Biochemist: Which surface does our nanobody cover on this nucleotidyltransferase domain-containing protein from an unclassified Arthrobacter?

The target sequence: MRLQNPLSVVTPTLEAGILHVLARADASFTVPKIQGLMPDAGSLNGLRQAIARLVQQGIVLEERHGNAFVYELNREHLNAGPIIEMAQTKRRLVAGMKQLVQSWYVEPLVVTMFGSAARDEMTLDSDIDLFVVLPDDAGDVLANEDLNRFSETVSKWTGNDTRLLVYQESEITPAPVFDSIMREGIHIAGERAWLERRLRTSKVVS

The starting nanobody: QVQLVESGGGLVQAGGSLRLSCAASGSSGSILFMGWYRQAPGKQRELVAAILEGEGPSYADSVKGRFTLSRDNAKNTVYLQMNSLKPEDTAVYYCNVLDRYQYWGQGTQVTVSS

Predicted structure:
């Protein structure tokens, strides 16, 4: 599954992306605006053809607004509710992961989703990348069981492989992967700015 | 990237012995966890035995005194010596390694006949 286009599990067409854009906001959009909000929208002509198919089925409404046509999700359509719920898949995954970590035997210092899932750039072969920092005194059987249960559950929920990048607190030293995590990561659990604070504190000690 | 090679499973009569091995190659750093899990049909996967960094082996209560875990650090290999095997020990046995990332072996069938 691609978290930035979850409707593509049902239909691997432009319609999935169009519905994802329209389902996230209670608003009307022009075709160029929809194109700009889609990471992989294809040509403007292909997008217009896909929108026309959705209008024909009544799930998307076309209205004249000034000198242009605008499009919105038909929220009275029986399929609108399920589509809106599917459009929230990434948010629901993040919330579910927060709840899973609350049940861990070993409390992590921080958990952050990073990589293509965080950047909205997933392909069908993409992993869900998660960064985990554990206290130095935590490296036991219970911590490994927490990590194994977490990765397995996330993989069952998404159909994607889950890759946990695991560090102990004392192992955190400057590395390029941490720059990506700090810039583009989505916070799951622990202290939101833990990594940033840890690396800044390391630079001050001389 | 770590690659795991598992061996040593098979069919054995109750009271018999088997020795499982798991060789980890391609590790770029410290291995924080090496151990064995098992899963019987229709049951949840359970920890059998593990060696942690800087600690001795730990065992599930159901296998204490019958199974012995050892590690060859030079080869990055763990061995599970399984003695006094019971039909209840029948399961697929999975090697699990934590080296920064999690790795699982493909599984080795152990079948203990009565």
């Amino acid at each position: 599954m691609r978290l930035q286009n979850p409707l593509s599990v049902v239909t691997p067409t432009l319609e999935a992306g169009i519905l994802h854009v329209l389902a996230r906001a209670d608003a009307s959009f022009t075709v160029p605006k929809i194109q700009g909000l889609m990471p992989d929208a294809g040509s403007l002509n292909g997008l217009r053809q896909a929108i026309a198919r959705l209008v024909q089925q009544g799930i998307v409404l076309e209205e004249r607004h000034g000198n242009a046509f605008v499009y919105e999700l038909n929220r009275e359509h029986l399929n609108a509710g399920p589509i809106i719920e599917m459009a929230q898949t990434k948010r629901r995954l993040v919330a579910g992961m927060k709840q899973l970590v609350q049940s861990w035997y070993v409390e992590p210092l921080v958990v952050t989703m990073f990589g293509s899932a965080a950047r909205d750039e997933m392909t069908l072969d993409s992993d869900i990348d998660l960064f985990v920092v554990l206290p130095d005194d935590a490296g036991d059987v219970l911590a490994n069981e927490d990590l194994n249960r977490f990765s397995e559950t996330v993989s069952k929920w998404t159909g994607n492989d889950t890759r946990l990048l695991v560090y102990q607190e004392s192992e955190i030293t400057p590395a390029p992967v941490f720059d990506s995590i700090m810039r583009e990561g989505i916070h799951i659990a622990g202290e939101r700015a833990w990594l940033e604070r840890r690396l800044r504190t390391s630079k001050v000690v001389s | 990237q770590v690659q795991l090679v598992e061996s040593g499973g098979g069919l054995v009569q109750a009271g018999g012995s088997l020795r499982l091995s798991c060789a980890a190659s391609g590790s770029s750093g410290s291995i924080l966890f090496m151990g064995w899990y098992r899963q019987a049909p229709g049951k949840q996967r359970e920890l059998v035995a593990a060696i942690l960094e800087g600690e001795g082996p730990s065992y599930a209560d159901s296998v204490k005194g019958r199974f012995t875990l050892s590690r060859d650090n030079a080869k990055n290999t763990v061995y599970l010596q399984m003695n006094s095997l019971k039909p209840e020990d029948t399961a697929v046995y999975y090697c699990n390694v934590l080296d920064r990332y999690q790795y699982w072996g493909q599984g080795t069938q152990v079948t203990v006949s009565s």

Structural biologist: A helix carrying V141, N144, L147 and N148, the loop before it, and a strand from R163 to Q168. The nanobody's CDR3 lies along that strand, while its framework and other loops meet the helix. Structures and outcomes alike come from prediction, with no binding measured. Numbering is sequential along each chain; every residue we mention below 114 is the nanobody's, and the rest are the target's.

Biochemist: If N96S/R100I were the only difference from the start, would binding stay the same?

Structural biologist: No, it is predicted to fall sharply, with no reliable pose. In CDR3, N96 hydrogen-bonds to N144 and N148, while R100 forms a salt bridge with E171. Serine has less reach and isoleucine no charge, so either swap could be responsible.

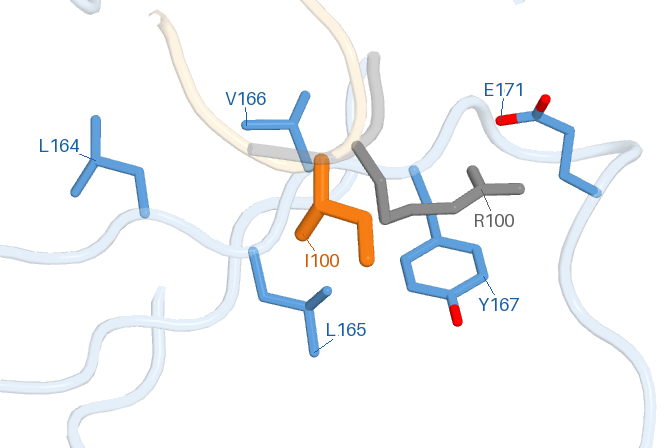
R100I overlaid on the earlier pose near V166, Y167 and E171, with the old side chain gray, the new one orange and target residues blue. Throughout, dashed lines are the polar contacts of just the one model drawn; the description keeps to bonds found in a majority of the models.

Biochemist: Is L32S/Y101W harmful or helpful?

Structural biologist: Helpful, the prediction says, and it becomes the current lead. L32 in CDR1 only grazes Q168, and serine makes no lasting contact. W101 in CDR3 rests on R163, L164 and L165 as tyrosine does, and its larger ring may cover them better. Q102 gains a backbone hydrogen bond with L164 but leaves L147, and the framework's R45 loses its salt bridge with E152.

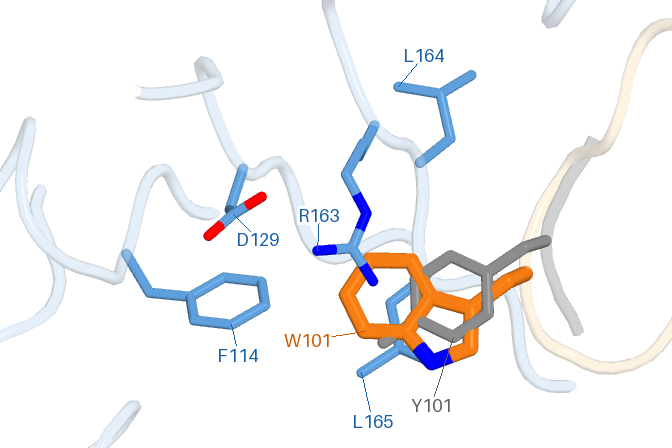
Y101W beside the target's F114, R163, L164 and L165.

Biochemist: Does L98F/Q102A outperform the current lead?

Structural biologist: No, it is predicted to underperform badly, and its placement is uncertain. L98 in CDR3 sits against V166, and Q102 hydrogen-bonds to the helix at N148 and S151. Alanine cannot make those bonds, though this step cannot separate that loss from the added bulk at 98.

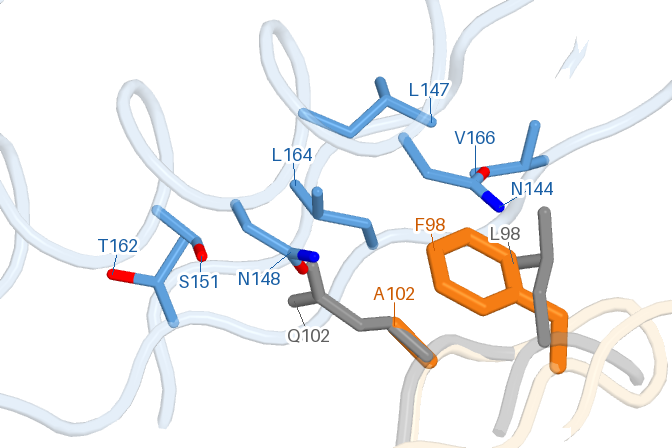
L98F/Q102A near the target's N148, S151, L164 and V166.

Biochemist: With R100H/W101G, does the binder become less sticky?

Structural biologist: Yes, far less in the model, which finds no dependable pose. Glycine removes the ring covering R163 through L165 and probably loosens the backbone. Histidine also shortens the side chain that lies against Y167.

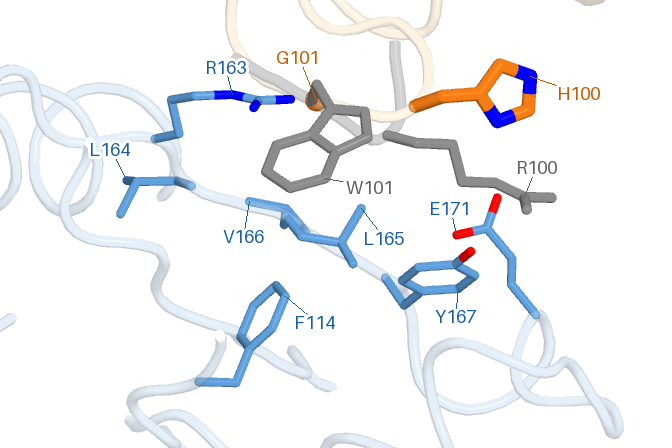
R100H/W101G overlaid on the earlier pose along the target's R163 through Y167.

Biochemist: Would S58R/L98I leave binding unchanged?

Structural biologist: No, a large drop is predicted, without a trustworthy pose. S58 in CDR2 just brushes V141, and arginine is much longer. Isoleucine keeps position 98 hydrophobic but branches closer to the backbone, which might spoil the fit against V166.

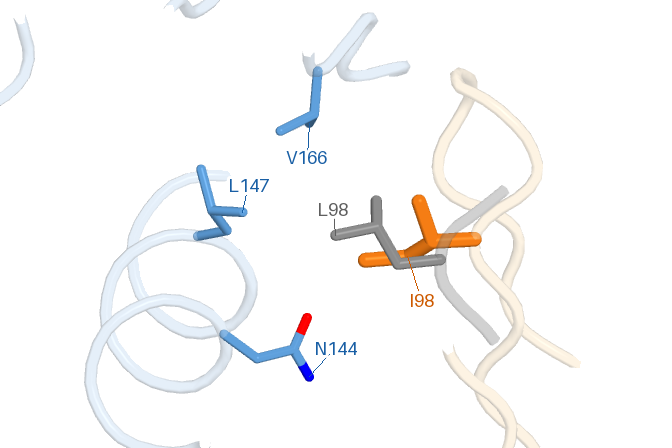
L98I near the target's N144, L147 and V166.

Biochemist: Does F33M/L98G help or harm?

Structural biologist: It does severe predicted harm, and the nanobody docks differently. F33 in CDR1 rests on N144, whereas M33 only skims L165 and Y167. G98 has no lasting contact to replace leucine's with V166. Together, these two hydrophobic side chains may help set the orientation.

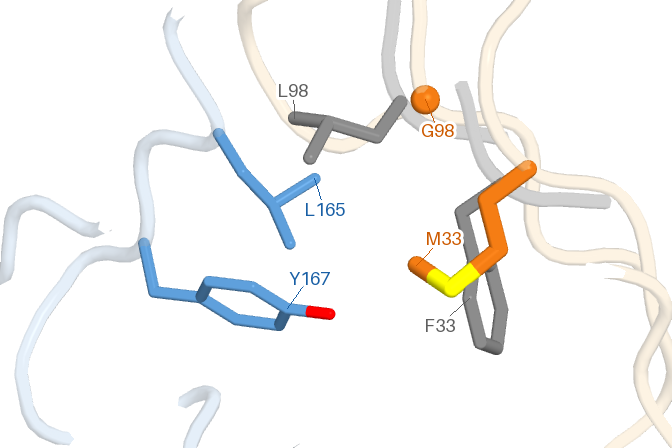
F33M/L98G near the target's L165 and Y167, with the old binder overlaid on the new pose.

Biochemist: Is it fair to say F33I/A50V beats the current lead?

Structural biologist: No, it is predicted to fall far behind. I33 still meets N144, V50 in CDR2 presses on V141 where alanine hardly reaches it, and R100 picks up L165. Those contacts don't explain the decline.

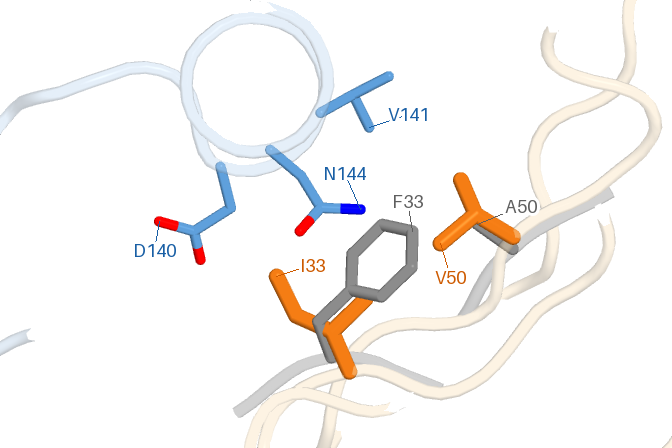
F33I/A50V beside the target's D140, V141 and N144.

Biochemist: Does S58V/N96R make it less sticky?

Structural biologist: No, it is predicted to be about equally sticky, so the current lead stays. V58 makes fuller contact with V141, and R96 keeps a hydrogen bond to N144 but not N148. R45 gains one to N148, while the framework's Y37 loses its bond to N144 and Q102 its bond to N148. The gains and losses may cancel.

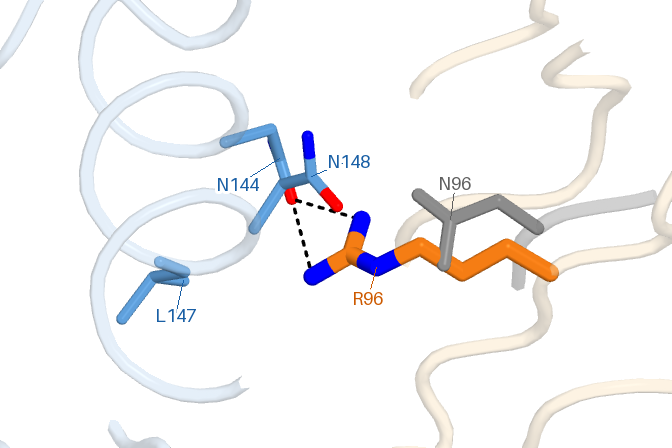
N96R near the target's N144, L147 and N148.

Biochemist: If F33L/L52D were the only difference, would binding hold?

Structural biologist: No, it is expected to decrease. L33 touches D140 and V141 as well as N144, but in CDR2 the leucine against D140 becomes an aspartate. Repulsion between neighboring negative charges is a plausible cause. Y37 also loses its hydrogen bond to N144.

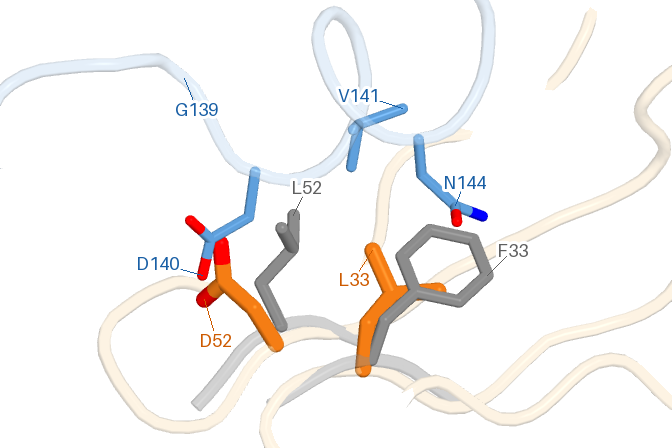
F33L/L52D beside the target's D140, V141 and N144.

Biochemist: Is S28T/W101Y harmful or helpful?

Structural biologist: Very harmful, by prediction. Neither serine nor threonine at 28 in CDR1 holds on to the target. Y101 hydrogen-bonds to R163 and R45 regains E152, but Q102 loses its backbone bond with L164. That reverses what we see when tryptophan comes in, suggesting that the larger ring helps seat CDR3 on the strand, although neither step changes 101 alone.

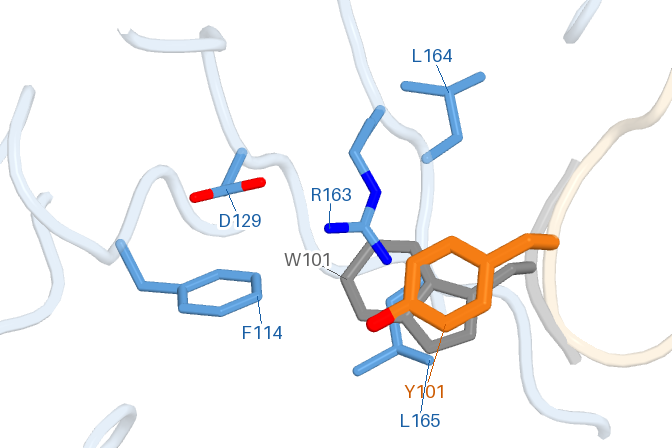
W101Y beside the target's R163, L164 and L165.

Biochemist: Does S58R/R100K outperform the current lead?

Structural biologist: Yes, it does in the prediction, and both swaps carry forward. R58 lies against V141, presumably using the hydrocarbon part of its side chain. K100 keeps the backbone bond with V166 and the contact with Y167, and makes a salt bridge with E171 that arginine no longer makes in the outgoing lead. Either swap could supply the gain. Since R58 is tolerated here, L98I looks the likelier problem in S58R/L98I.

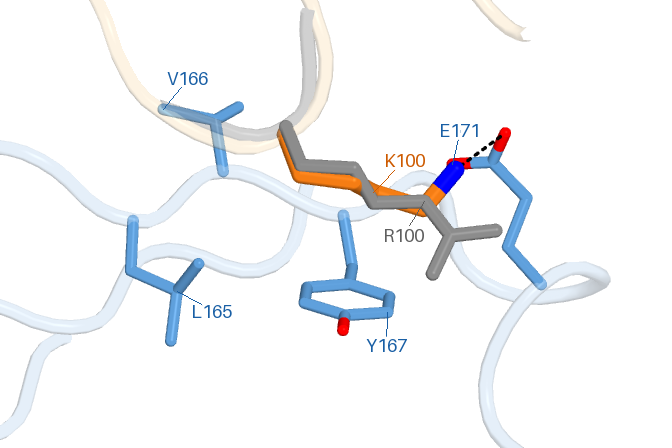
R100K beside the target's V166, Y167 and E171.

Biochemist: With L52Y/L98F, does the binder become less sticky?

Structural biologist: No, it is predicted to become stickier, making this the current lead. L52 touches D140 and V141; Y52 lies over G139 and D140 and hydrogen-bonds to Q168. F98 reaches beyond V166 to N144, L147 and N148, apparently filling the space between strand and helix. Y37 gives up hydrogen bonds to N144 and E145, yet the pair comes out ahead. This shifts suspicion for L98F/Q102A toward the alanine, though the surrounding sequence differs.

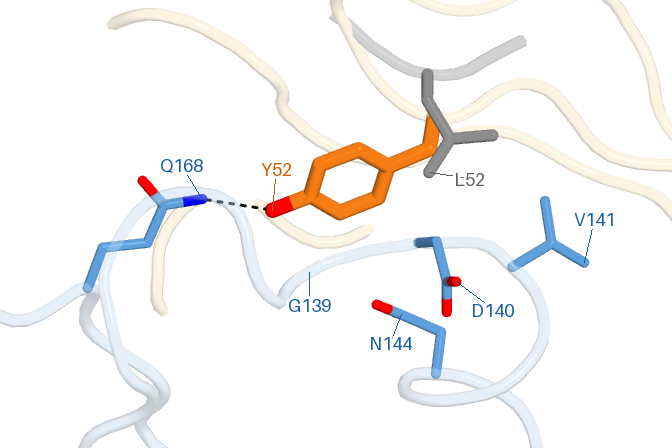
L52Y beside the target's G139, D140 and Q168.

Biochemist: Would binding stay the same with F98P/K100N?

Structural biologist: No, it is predicted to drop steeply, leaving no convincing pose. Proline removes the ring between helix and strand and constrains the CDR3 backbone. Asparagine, short and neutral, cannot replace lysine's salt bridge with E171.

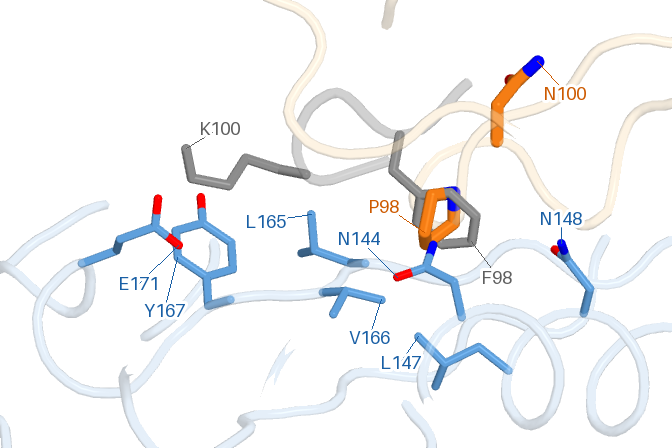
F98P/K100N overlaid on the earlier pose near the target's L147, V166 and E171.

Biochemist: Is A50P/E55Q a help or a harm?

Structural biologist: A large harm, according to the model. P50 still touches V141, and Q55 in CDR2 only grazes G139 and D140, as glutamate does. Y37 and N96 gain hydrogen bonds to N144, but F33 slips off V141 and F98 off N144. Proline may distort the base of CDR2 and shift those rings.

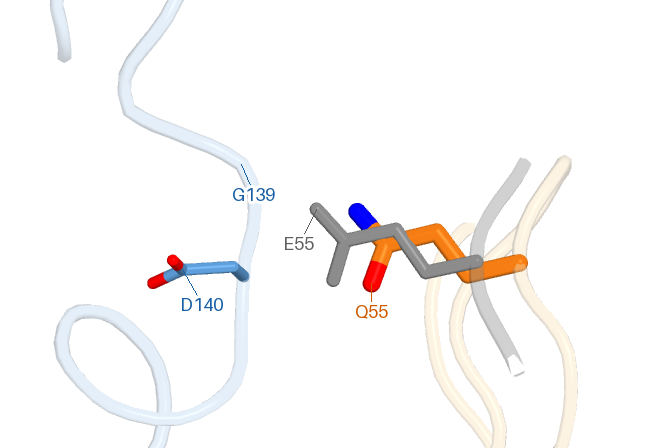
E55Q near the target's G139 and D140.

Biochemist: Is it correct that F33L/Y52D outperforms the current lead?

Structural biologist: No, it is predicted to do far worse, and no pose is credible. F33's ring on V141 and N144 goes, along with the tyrosine that bonds to Q168. Aspartate would again bring negative charge toward D140. The same pair of residues costs more than before, perhaps because tyrosine offers more to lose than leucine.

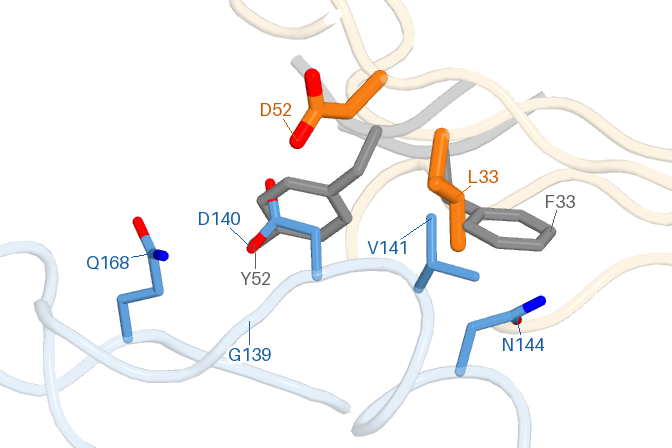
F33L/Y52D near the target's D140, V141, N144 and Q168.

Biochemist: Does Y52N/F98T make it less sticky?

Structural biologist: Yes, much less by prediction, with the pose unresolved. Both rings give way to small polar side chains. Asparagine probably cannot span from D140 to Q168, and threonine would leave much of the space between L147 and V166 empty.

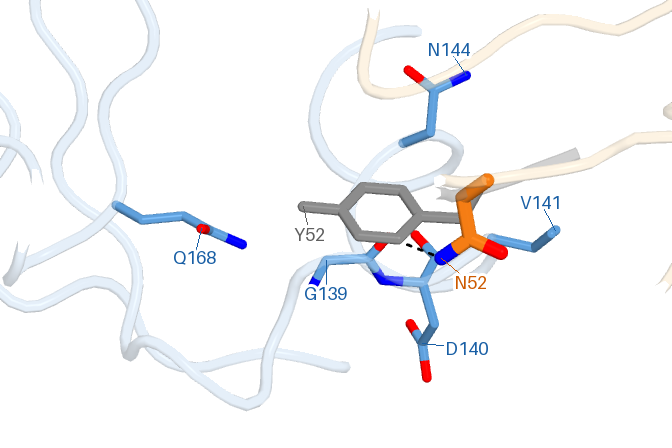
Y52N near the target's G139, D140 and Q168.

Biochemist: If F98E/K100R were the only difference, would binding be unchanged?

Structural biologist: No, the predicted loss is large, and the nanobody has no clear placement. Arginine keeps the positive charge and is accommodated in earlier leads, so I suspect the glutamate, which would put a charge beside the hydrophobic L147 and V166.

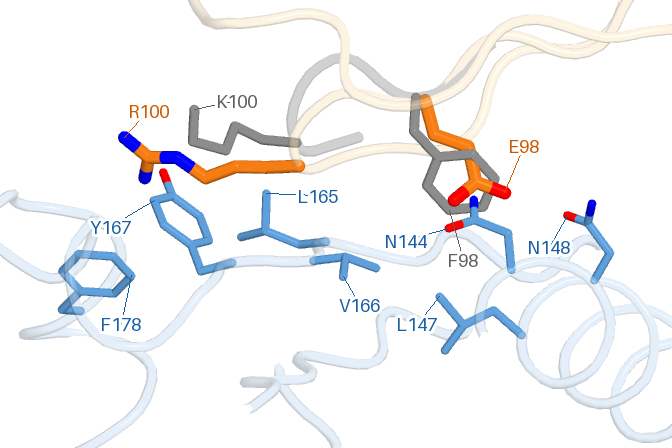
F98E/K100R overlaid on the earlier pose near the target's L147, V166 and Y167.

Biochemist: Is K100L/Q102L harmful or helpful?

Structural biologist: Strongly harmful in the prediction, which settles on no firm pose. Leucine can make neither K100's salt bridge with E171 nor Q102's hydrogen bonds to N148 and S151. Extra hydrophobicity seems a poor substitute for those polar pairings.

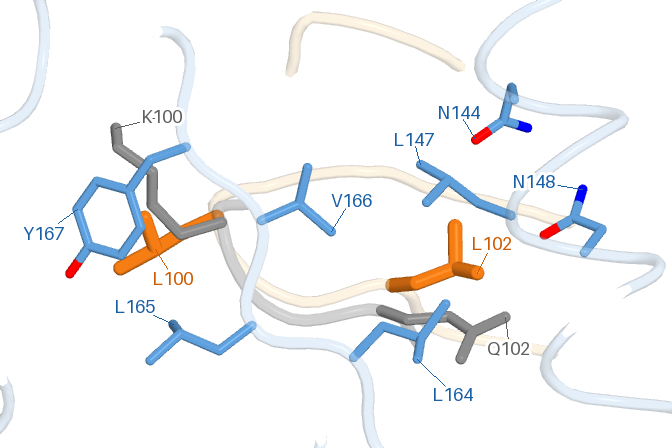
K100L/Q102L near the target's N148, L164, V166 and Y167.

Biochemist: Which design comes out best overall?

Structural biologist: The one carrying L32S/L52Y/S58R/L98F/R100K/Y101W. It is predicted to bind far better than the start, with a confidently modelled interface.

Its sequence: QVQLVESGGGLVQAGGSLRLSCAASGSSGSISFMGWYRQAPGKQRELVAAIYEGEGPRYADSVKGRFTLSRDNAKNTVYLQMNSLKPEDTAVYYCNVFDKWQYWGQGTQVTVSS

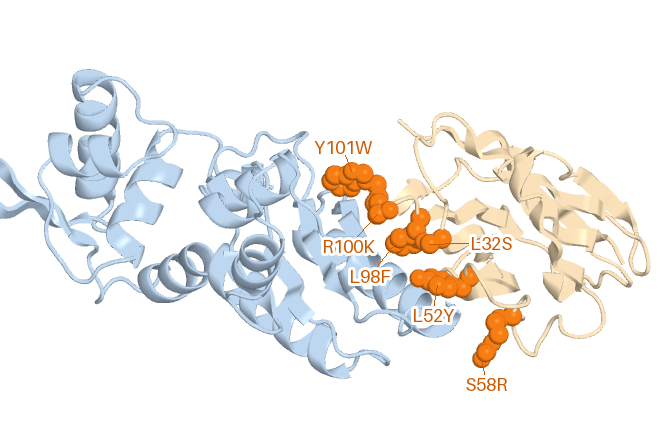
The whole final complex, with the target pale blue, the binder pale orange and the side chains that differ from the start as orange spheres.

Biochemist: So what does this target want from a binder?

Structural biologist: The predictions favor a CDR3 that pairs with the target's strand, through backbone bonds from 100 to V166 and from 102 to L164. They favor large rings around it: phenylalanine at 98 between helix and strand, and tryptophan at 101 over F114 and R163 through L165. Position 100 suits a long positive side chain facing E171, and 102 a glutamine bonding to N148 and S151, with Y37 and N96 also bonding to N148. Around the start of the helix, they favor F33, A50 and R58 against V141, and a tyrosine at 52 reaching Q168.

They disfavor negative charge near D140, small or charged residues at 98, proline at 50, and loss of the polar groups at 100 and 102. Because the swaps come in pairs, each single preference remains an inference.